Student: Which surface of the quinol monooxygenase YgiN does this nanobody cover?

Target: MKAVKVTYTVAREFAEKNNQNIQAFLEEVKAIGDHGMRYHVFLAEDGKTFTHLSIYNNDASQKRFLALKTFLTFQQQRDENLESEPRIEALNLLHTSHAVFN

Starting nanobody: QVQLQESGGGLVQAGGSLRLSCAASGRTFSLAAMGWFRQAPGKEREFVAAVKRSDGSTYYADSVKGRFTISRDNAKNTVFLQMNSLKPEDTAVYYCAGLRNFIPDIPAEAVNYWGKGTQVTVSS

Predicted starting complex, target first:
């Protein structure tokens, strides 16, 4: 089962808007219902470094997410406000304390 | 932002070859992959090939495997599509694509940056 970790830093004045854009695309995901994703977003103590950790049950779930207009809007606005290159890591899920998908 | 500029399209006879180039400029370090889509008249834009920045892995649509080769010059932020054994059904506008996230067979709707396109016409 594959996971993706993305870490990036935005300009401090953009951090609240970035948070709002994340809320928007996650609300669209939740509206799908059984979307086949586990998506977590973390904010570092500096208030402007974000980490997104995503897990997909299959490629179709990931493809649907990548095509969401709210997610594309988030990416575009984030890219205009980056302080540093996003780091993208493909990870393999090895162990969990709970079932990731039911 | 990222700007993408294609070149190398044209008219070629069936069985011939063409090499497409795409130069990326701007914040190119943010791209996880670059690649090519194509759109034939009356059809939807379809994936052709991509190359990942991280490890240079290449991916091809089944319809072009063995005939097309994608390569990347990281120093110049340029990708190339070598198209050999061209067929009339390869006739299309070819678009360079820039992607922040890549998955095989990624839908066109998930592409972050598009080039303007270059026409490839394969005559029989």

Tutor: Mostly a helical stretch of the target, from Q62 to N81, and the following loop through P86. CDR3 lies along the helices, while CDR1 and CDR2 reach toward the loop. Numbering is sequential along each chain, not an antibody scheme. All structures and binding outcomes here are computed, not measured.

Student: What do the binder edits I103N and E109K do?

Tutor: They bring a large predicted loss. In CDR3, I103 rests against the target's D59, Q62 and K63, while E109 grazes A67 and L72. The mutant has no reliable pose, and either lost hydrophobic packing or the reversed charge could be responsible.

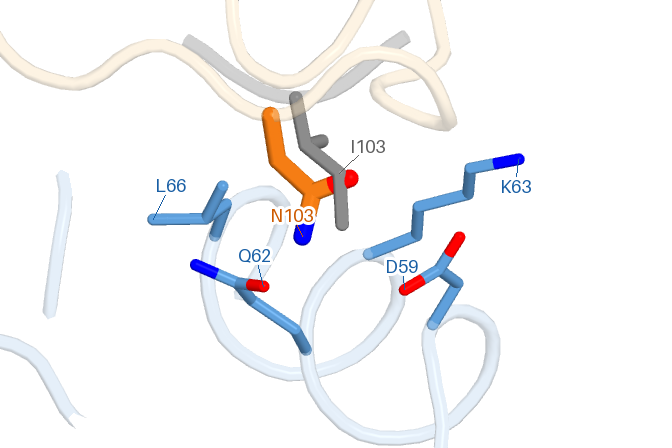
I103N laid onto the earlier pose near target D59, Q62, K63 and L66, with the old side chain gray, the new orange and target residues blue. These views use one predicted model apiece and draw its polar contacts as dashes; the description keeps to bonds found in a majority of the models.

Student: And F29N with I103T?

Tutor: This mutant ranks worse and cannot be placed confidently. F29, in CDR1, normally covers the target's E85 and P86. Both edits make a hydrophobic contact smaller and more polar, probably burying less surface.

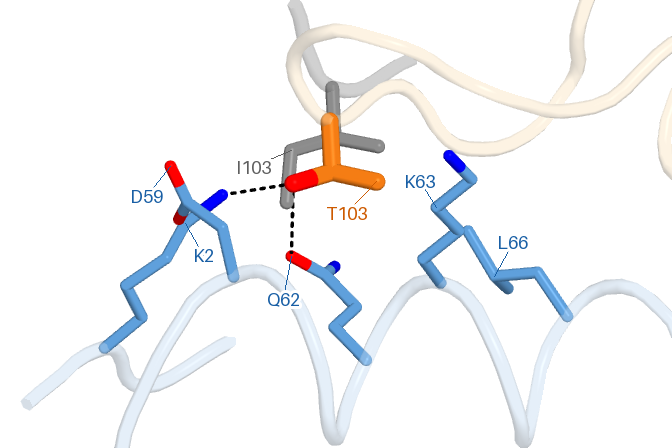
I103T near target D59, Q62, K63 and L66.

Student: How about P107S and N112D in CDR3?

Tutor: They are expected to reduce affinity sharply, with no dependable pose. P107 leans on target K63, and N112 hydrogen-bonds to target Q75. Serine may loosen the loop, while aspartate gives up a side-chain hydrogen-bond donor.

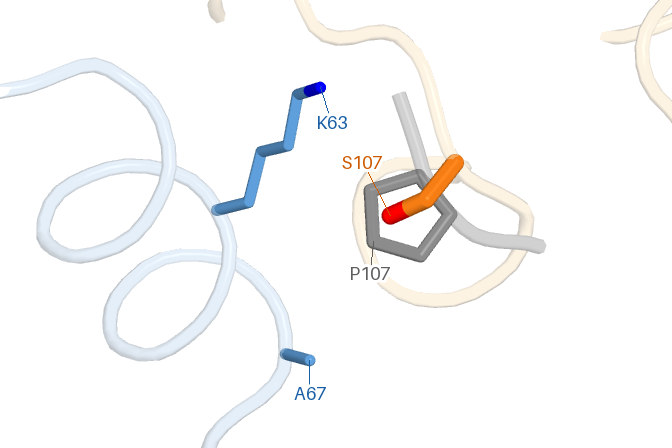
P107S laid onto the earlier pose beside target K63 and A67.

Student: What about F29W with N112K?

Tutor: It is predicted to bind far more weakly, and its placement is uncertain. Tryptophan stays aromatic but might crowd the target's E85 and P86; lysine may be too long to keep the bond to Q75.

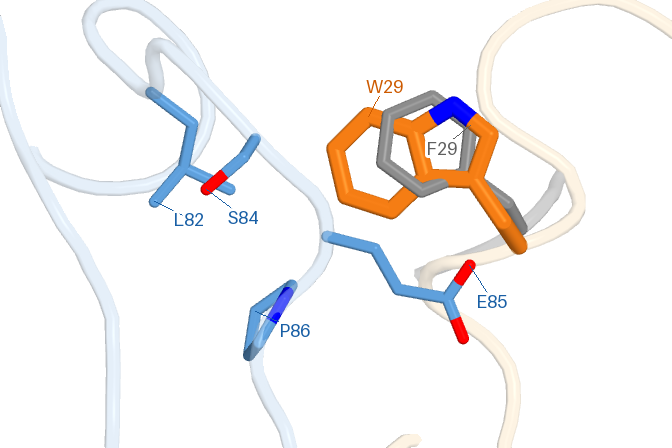
F29W beside target L82, S84, E85 and P86.

Student: And R27K with L99I?

Tutor: That ranks better and becomes the working design. In CDR1, R27 hydrogen-bonds to the backbone of target D79 and L82; the shorter lysine bonds to that of E80 instead. Position 99 makes no lasting target contact either way, so these contacts don't readily explain the improvement.

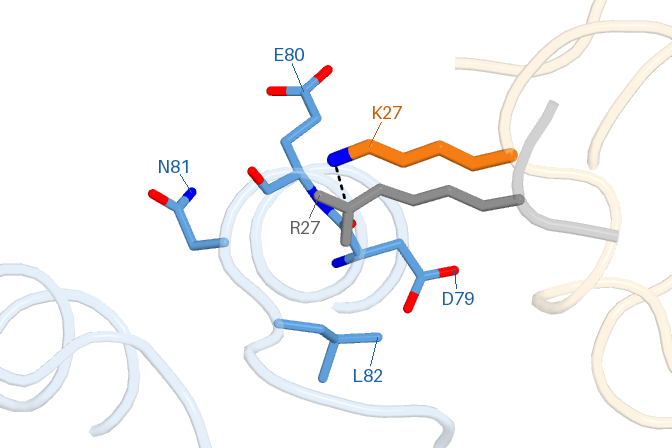
R27K near target D79, E80, N81 and L82.

Student: What follows from adding S30I and A110G?

Tutor: A large predicted loss, without a trustworthy pose. S30 only brushes target D79, but A110 sits against L66 and A67. Glycine removes that methyl group and adds flexibility, though the bulkier isoleucine could also interfere.

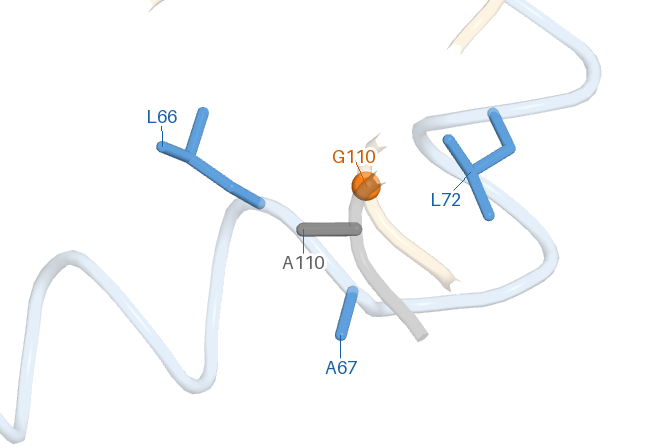
A110G beside target L66, A67 and L72.

Student: And K27E with F29D?

Tutor: They are predicted to diminish binding greatly, and no convincing pose emerges. K27 donates a hydrogen bond to the target's E80 backbone, and F29 lies against E85. Two new carboxylates would probably be repelled by this acidic patch.

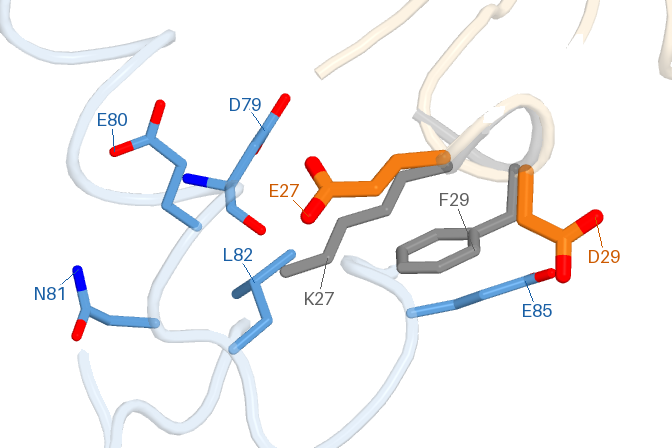
F29D and K27E laid onto the earlier pose near target D79, E80, L82 and E85.

Student: How does R100L with P107S fare?

Tutor: It ranks far worse, with its pose unresolved. R100, in CDR3, contacts target Q75 and forms a salt bridge with D79, despite the nearby positive R78. Leucine offers D79 no polar partner, but the proline against K63 also goes, so the cause is ambiguous.

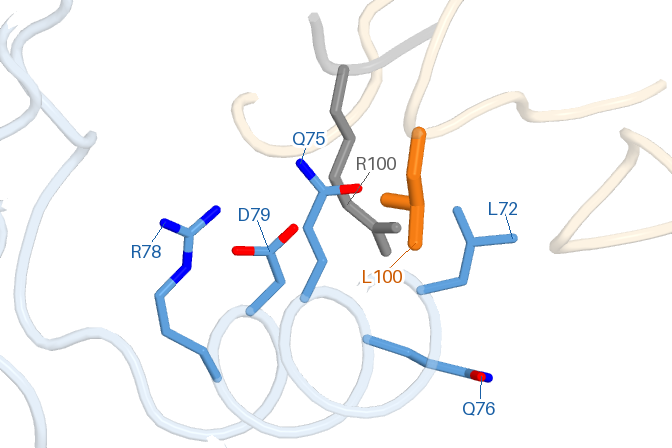
R100L near target Q75, R78 and D79.

Student: What about N101E and A108P?

Tutor: They are expected to enhance affinity, and both enter the working design. E101 rests on target L66 just as asparagine does, and position 108 has no consistent contact. Proline might stiffen CDR3 usefully, but the contacts leave this gain unexplained.

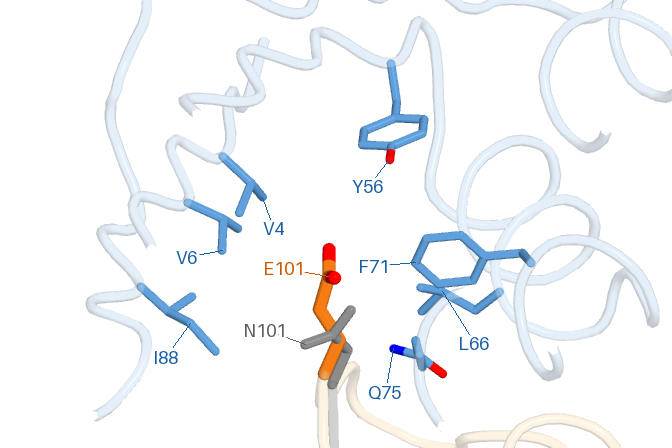
N101E near target V4, L66, F71 and Q75.

Student: And I103V with E109L?

Tutor: This mutant is predicted to bind more weakly. Valine keeps the target's Q62, K63 and L66 but, one carbon shorter, loses D59. L109 merely skims A67 and L72, as glutamate does, apparently adding little in return.

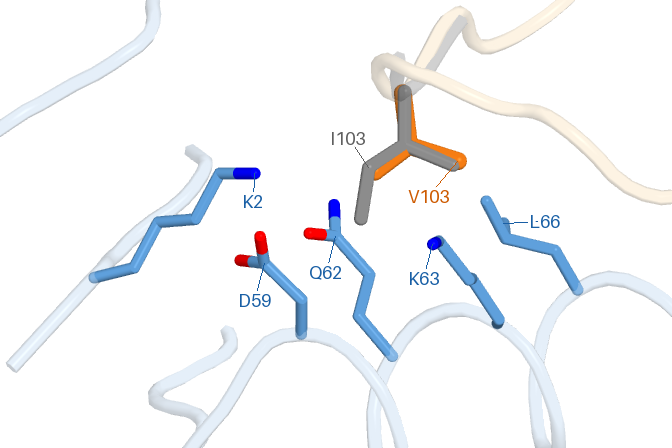
I103V beside target D59, Q62, K63 and L66.

Student: What happens with R100E and E101V?

Tutor: Predicted binding falls steeply, and the pose becomes unreliable. Glutamate replaces the salt bridge to target D79 with likely repulsion. The branched valine could also sit differently against L66.

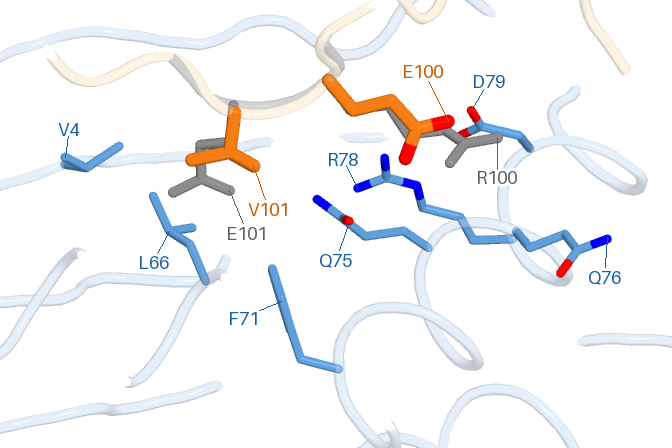
R100E and E101V laid onto the earlier pose near target L66, Q75, R78 and D79.

Student: And F29G with E109I?

Tutor: They rank far worse. F29 spans the target's L82, S84, E85 and P86, whereas glycine holds none of them. The binder's S30 also loses D79, and its R53 loses a salt bridge to E85, suggesting that the ring steadies this whole side. I109's closer contact with A67 does not compensate.

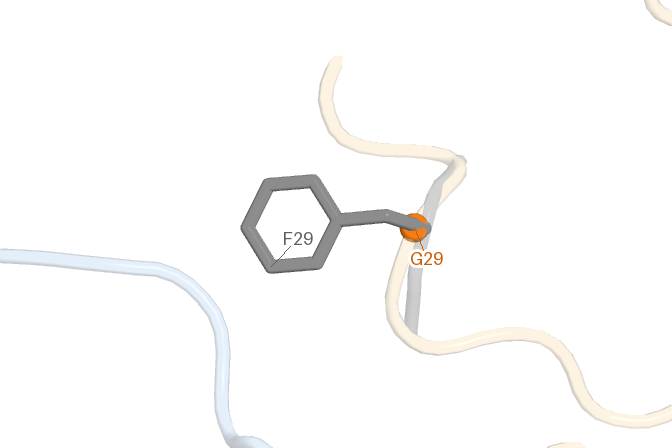
F29G, with the old binder laid onto the new pose and no target residue close enough to draw.

Student: How about S30Y with R100S?

Tutor: A predicted gain, so both join the working design. Y30 trades serine's hydrogen bond to target D79 for packing on L82, E85 and P86. S100 replaces the salt bridge with a hydrogen bond to D79 and removes the like charge near R78, which may help. The binder's Y113 gains a bond to D79 too, although I103 loses D59 and Q62.

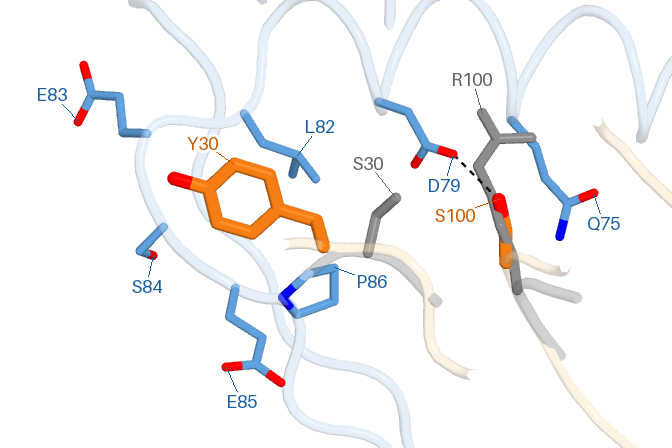
R100S and S30Y near target Q75, D79, L82, E85 and P86.

Student: And S100Q with D105M?

Tutor: They are expected to reduce affinity greatly. Q100 keeps target D79 and adds Q75 and R78, and the binder's E101 and I103 gain packing. However, Y113 loses its bond to D79, and K27 its packing on E80. Residue 105 hardly reaches target K63 either way. The contacts don't explain so large a drop.

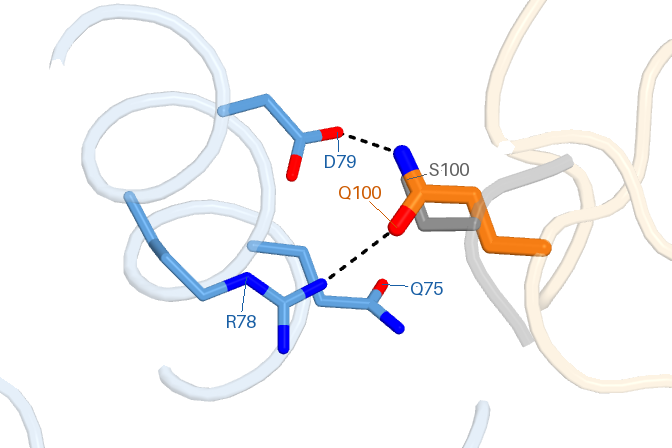
S100Q beside target Q75, R78 and D79.

Student: What do Y30W and S100T do?

Tutor: They bring a predicted loss. W30 covers more of the target loop and bonds to the D79 backbone, while T100 keeps D79 and adds Q75. Yet the Y113 bond and K27 packing vanish again, so the larger side chains may displace their neighbors.

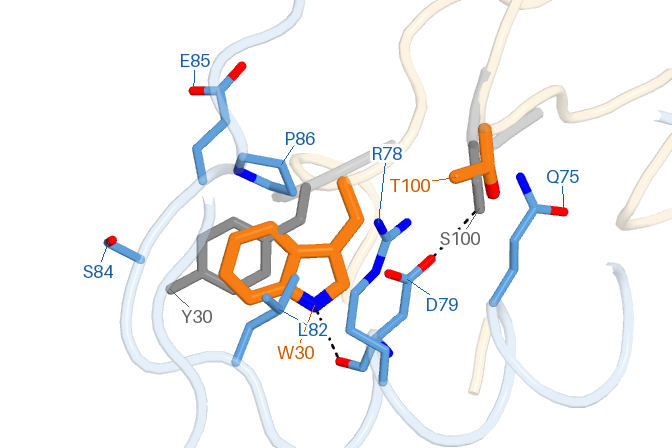
Y30W and S100T near target Q75, D79, L82, E85 and P86.

Student: And K27R with Y30V?

Tutor: Predicted binding is about unchanged, so the working design stays. Arginine shifts from the target's E80 backbone to that of D79 and L82. Valine touches D79 and L82 but gives up E85 and P86. Either both edits matter little or they offset each other.

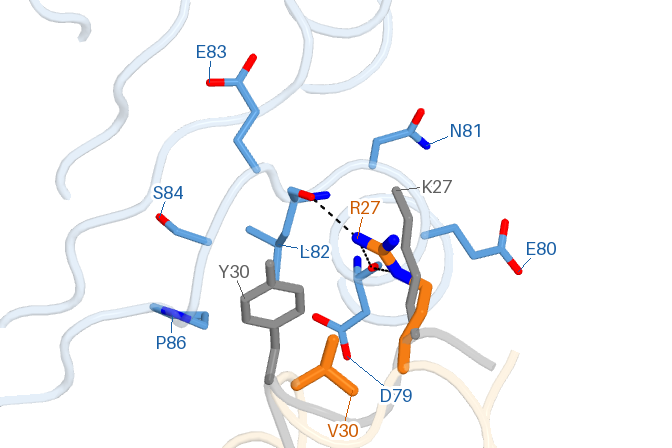
K27R and Y30V near target D79, E80, L82 and P86.

Student: What about Y30S with N112T?

Tutor: They are predicted to boost binding, and this mutant becomes the working design. S30 swaps the ring's loop packing for its earlier hydrogen bond to target D79. T112 keeps the bond to Q75, adds packing there and makes a backbone hydrogen bond to Q76. Threonine's hydroxyl and methyl seem to suit this helix, though the two edits aren't separated.

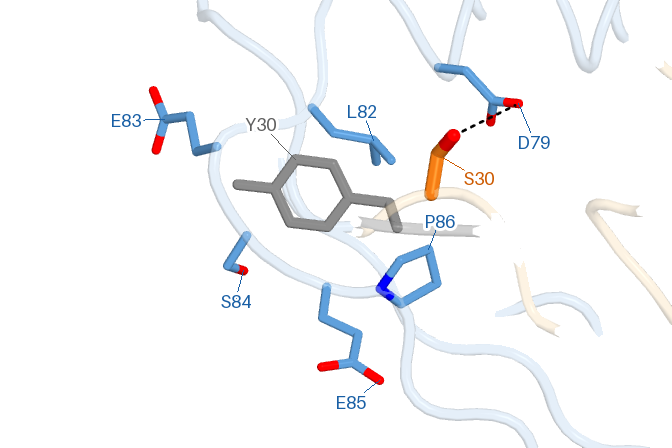
Y30S beside target D79, L82, E85 and P86.

Student: And D105V with E109S?

Tutor: That ranks far worse, with no credible pose. E109 now rests on target A67, while D105 only grazes K63. Removing two negative charges might weaken attraction to that lysine or disturb the shape of CDR3.

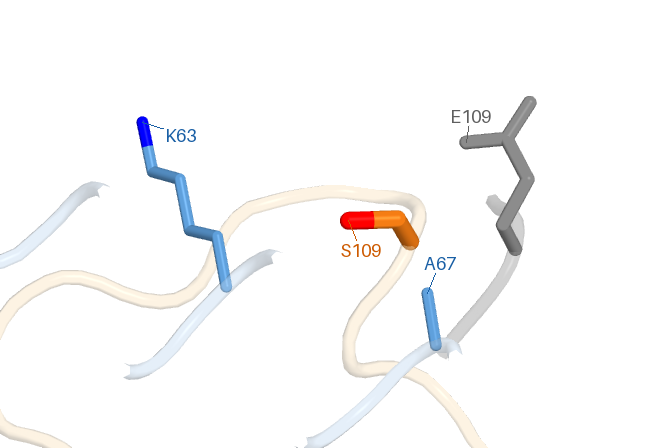
E109S near target K63 and A67.

Student: How do K27L and E101I fare?

Tutor: The mutant is predicted to bind much more weakly. L27 still touches target E80 but cannot make lysine's hydrogen bonds to the E80 and L82 backbone. I101 keeps L66 and adds I88, yet the binder's Q1 loses its bond to E80, and T112 its bond to Q75. The extra hydrophobic contact apparently cannot replace those bonds.

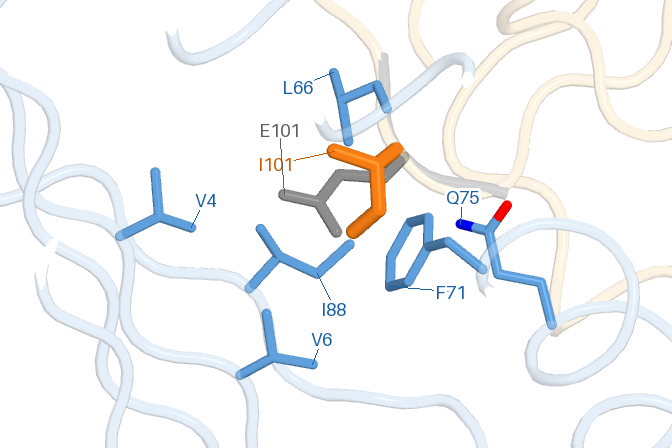
E101I near target V4, L66, F71 and I88.

Student: Which design comes out best overall?

Tutor: The one carrying R27K, L99I, R100S, N101E, A108P and N112T. It ranks far better than the start, and its predicted interface is confident.

Final nanobody: QVQLQESGGGLVQAGGSLRLSCAASGKTFSLAAMGWFRQAPGKEREFVAAVKRSDGSTYYADSVKGRFTISRDNAKNTVFLQMNSLKPEDTAVYYCAGISEFIPDIPPEAVTYWGKGTQVTVSS

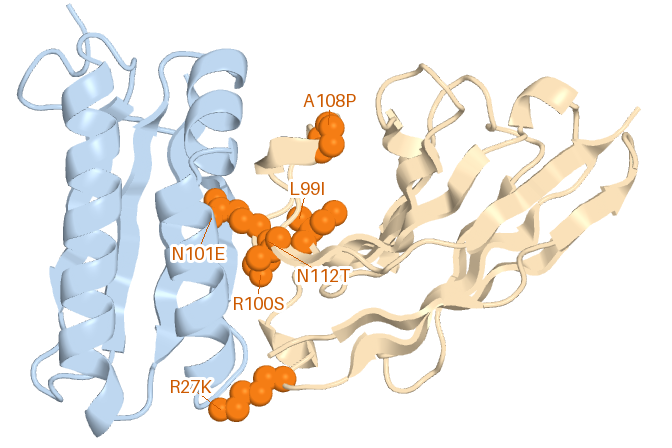
The final complex, with the target pale blue, the binder pale orange and side chains that differ from the start as orange spheres.

Student: So what does this target want from a binder?

Tutor: The predictions favor hydrogen-bond donors facing the target's acidic patch: lysine or arginine at binder position 27 for the backbone around E80, S30, S100 and Y113 for D79, and R53 for a salt bridge with E85. They favor phenylalanine at 29 against the target loop and threonine at 112 against Q75 and Q76. Over the target's K63, L66 and A67, they favor the compact nonpolar side chains of I103, P107 and A110, with E101 and E109 alongside.

The edits always come in pairs, so individual effects remain inferences. Still, the predictions discourage acidic residues at 27, 29 or 100, shrinking 29, 103 or 110, removing the charges at 105 and 109, and gaining contacts at the expense of existing hydrogen bonds.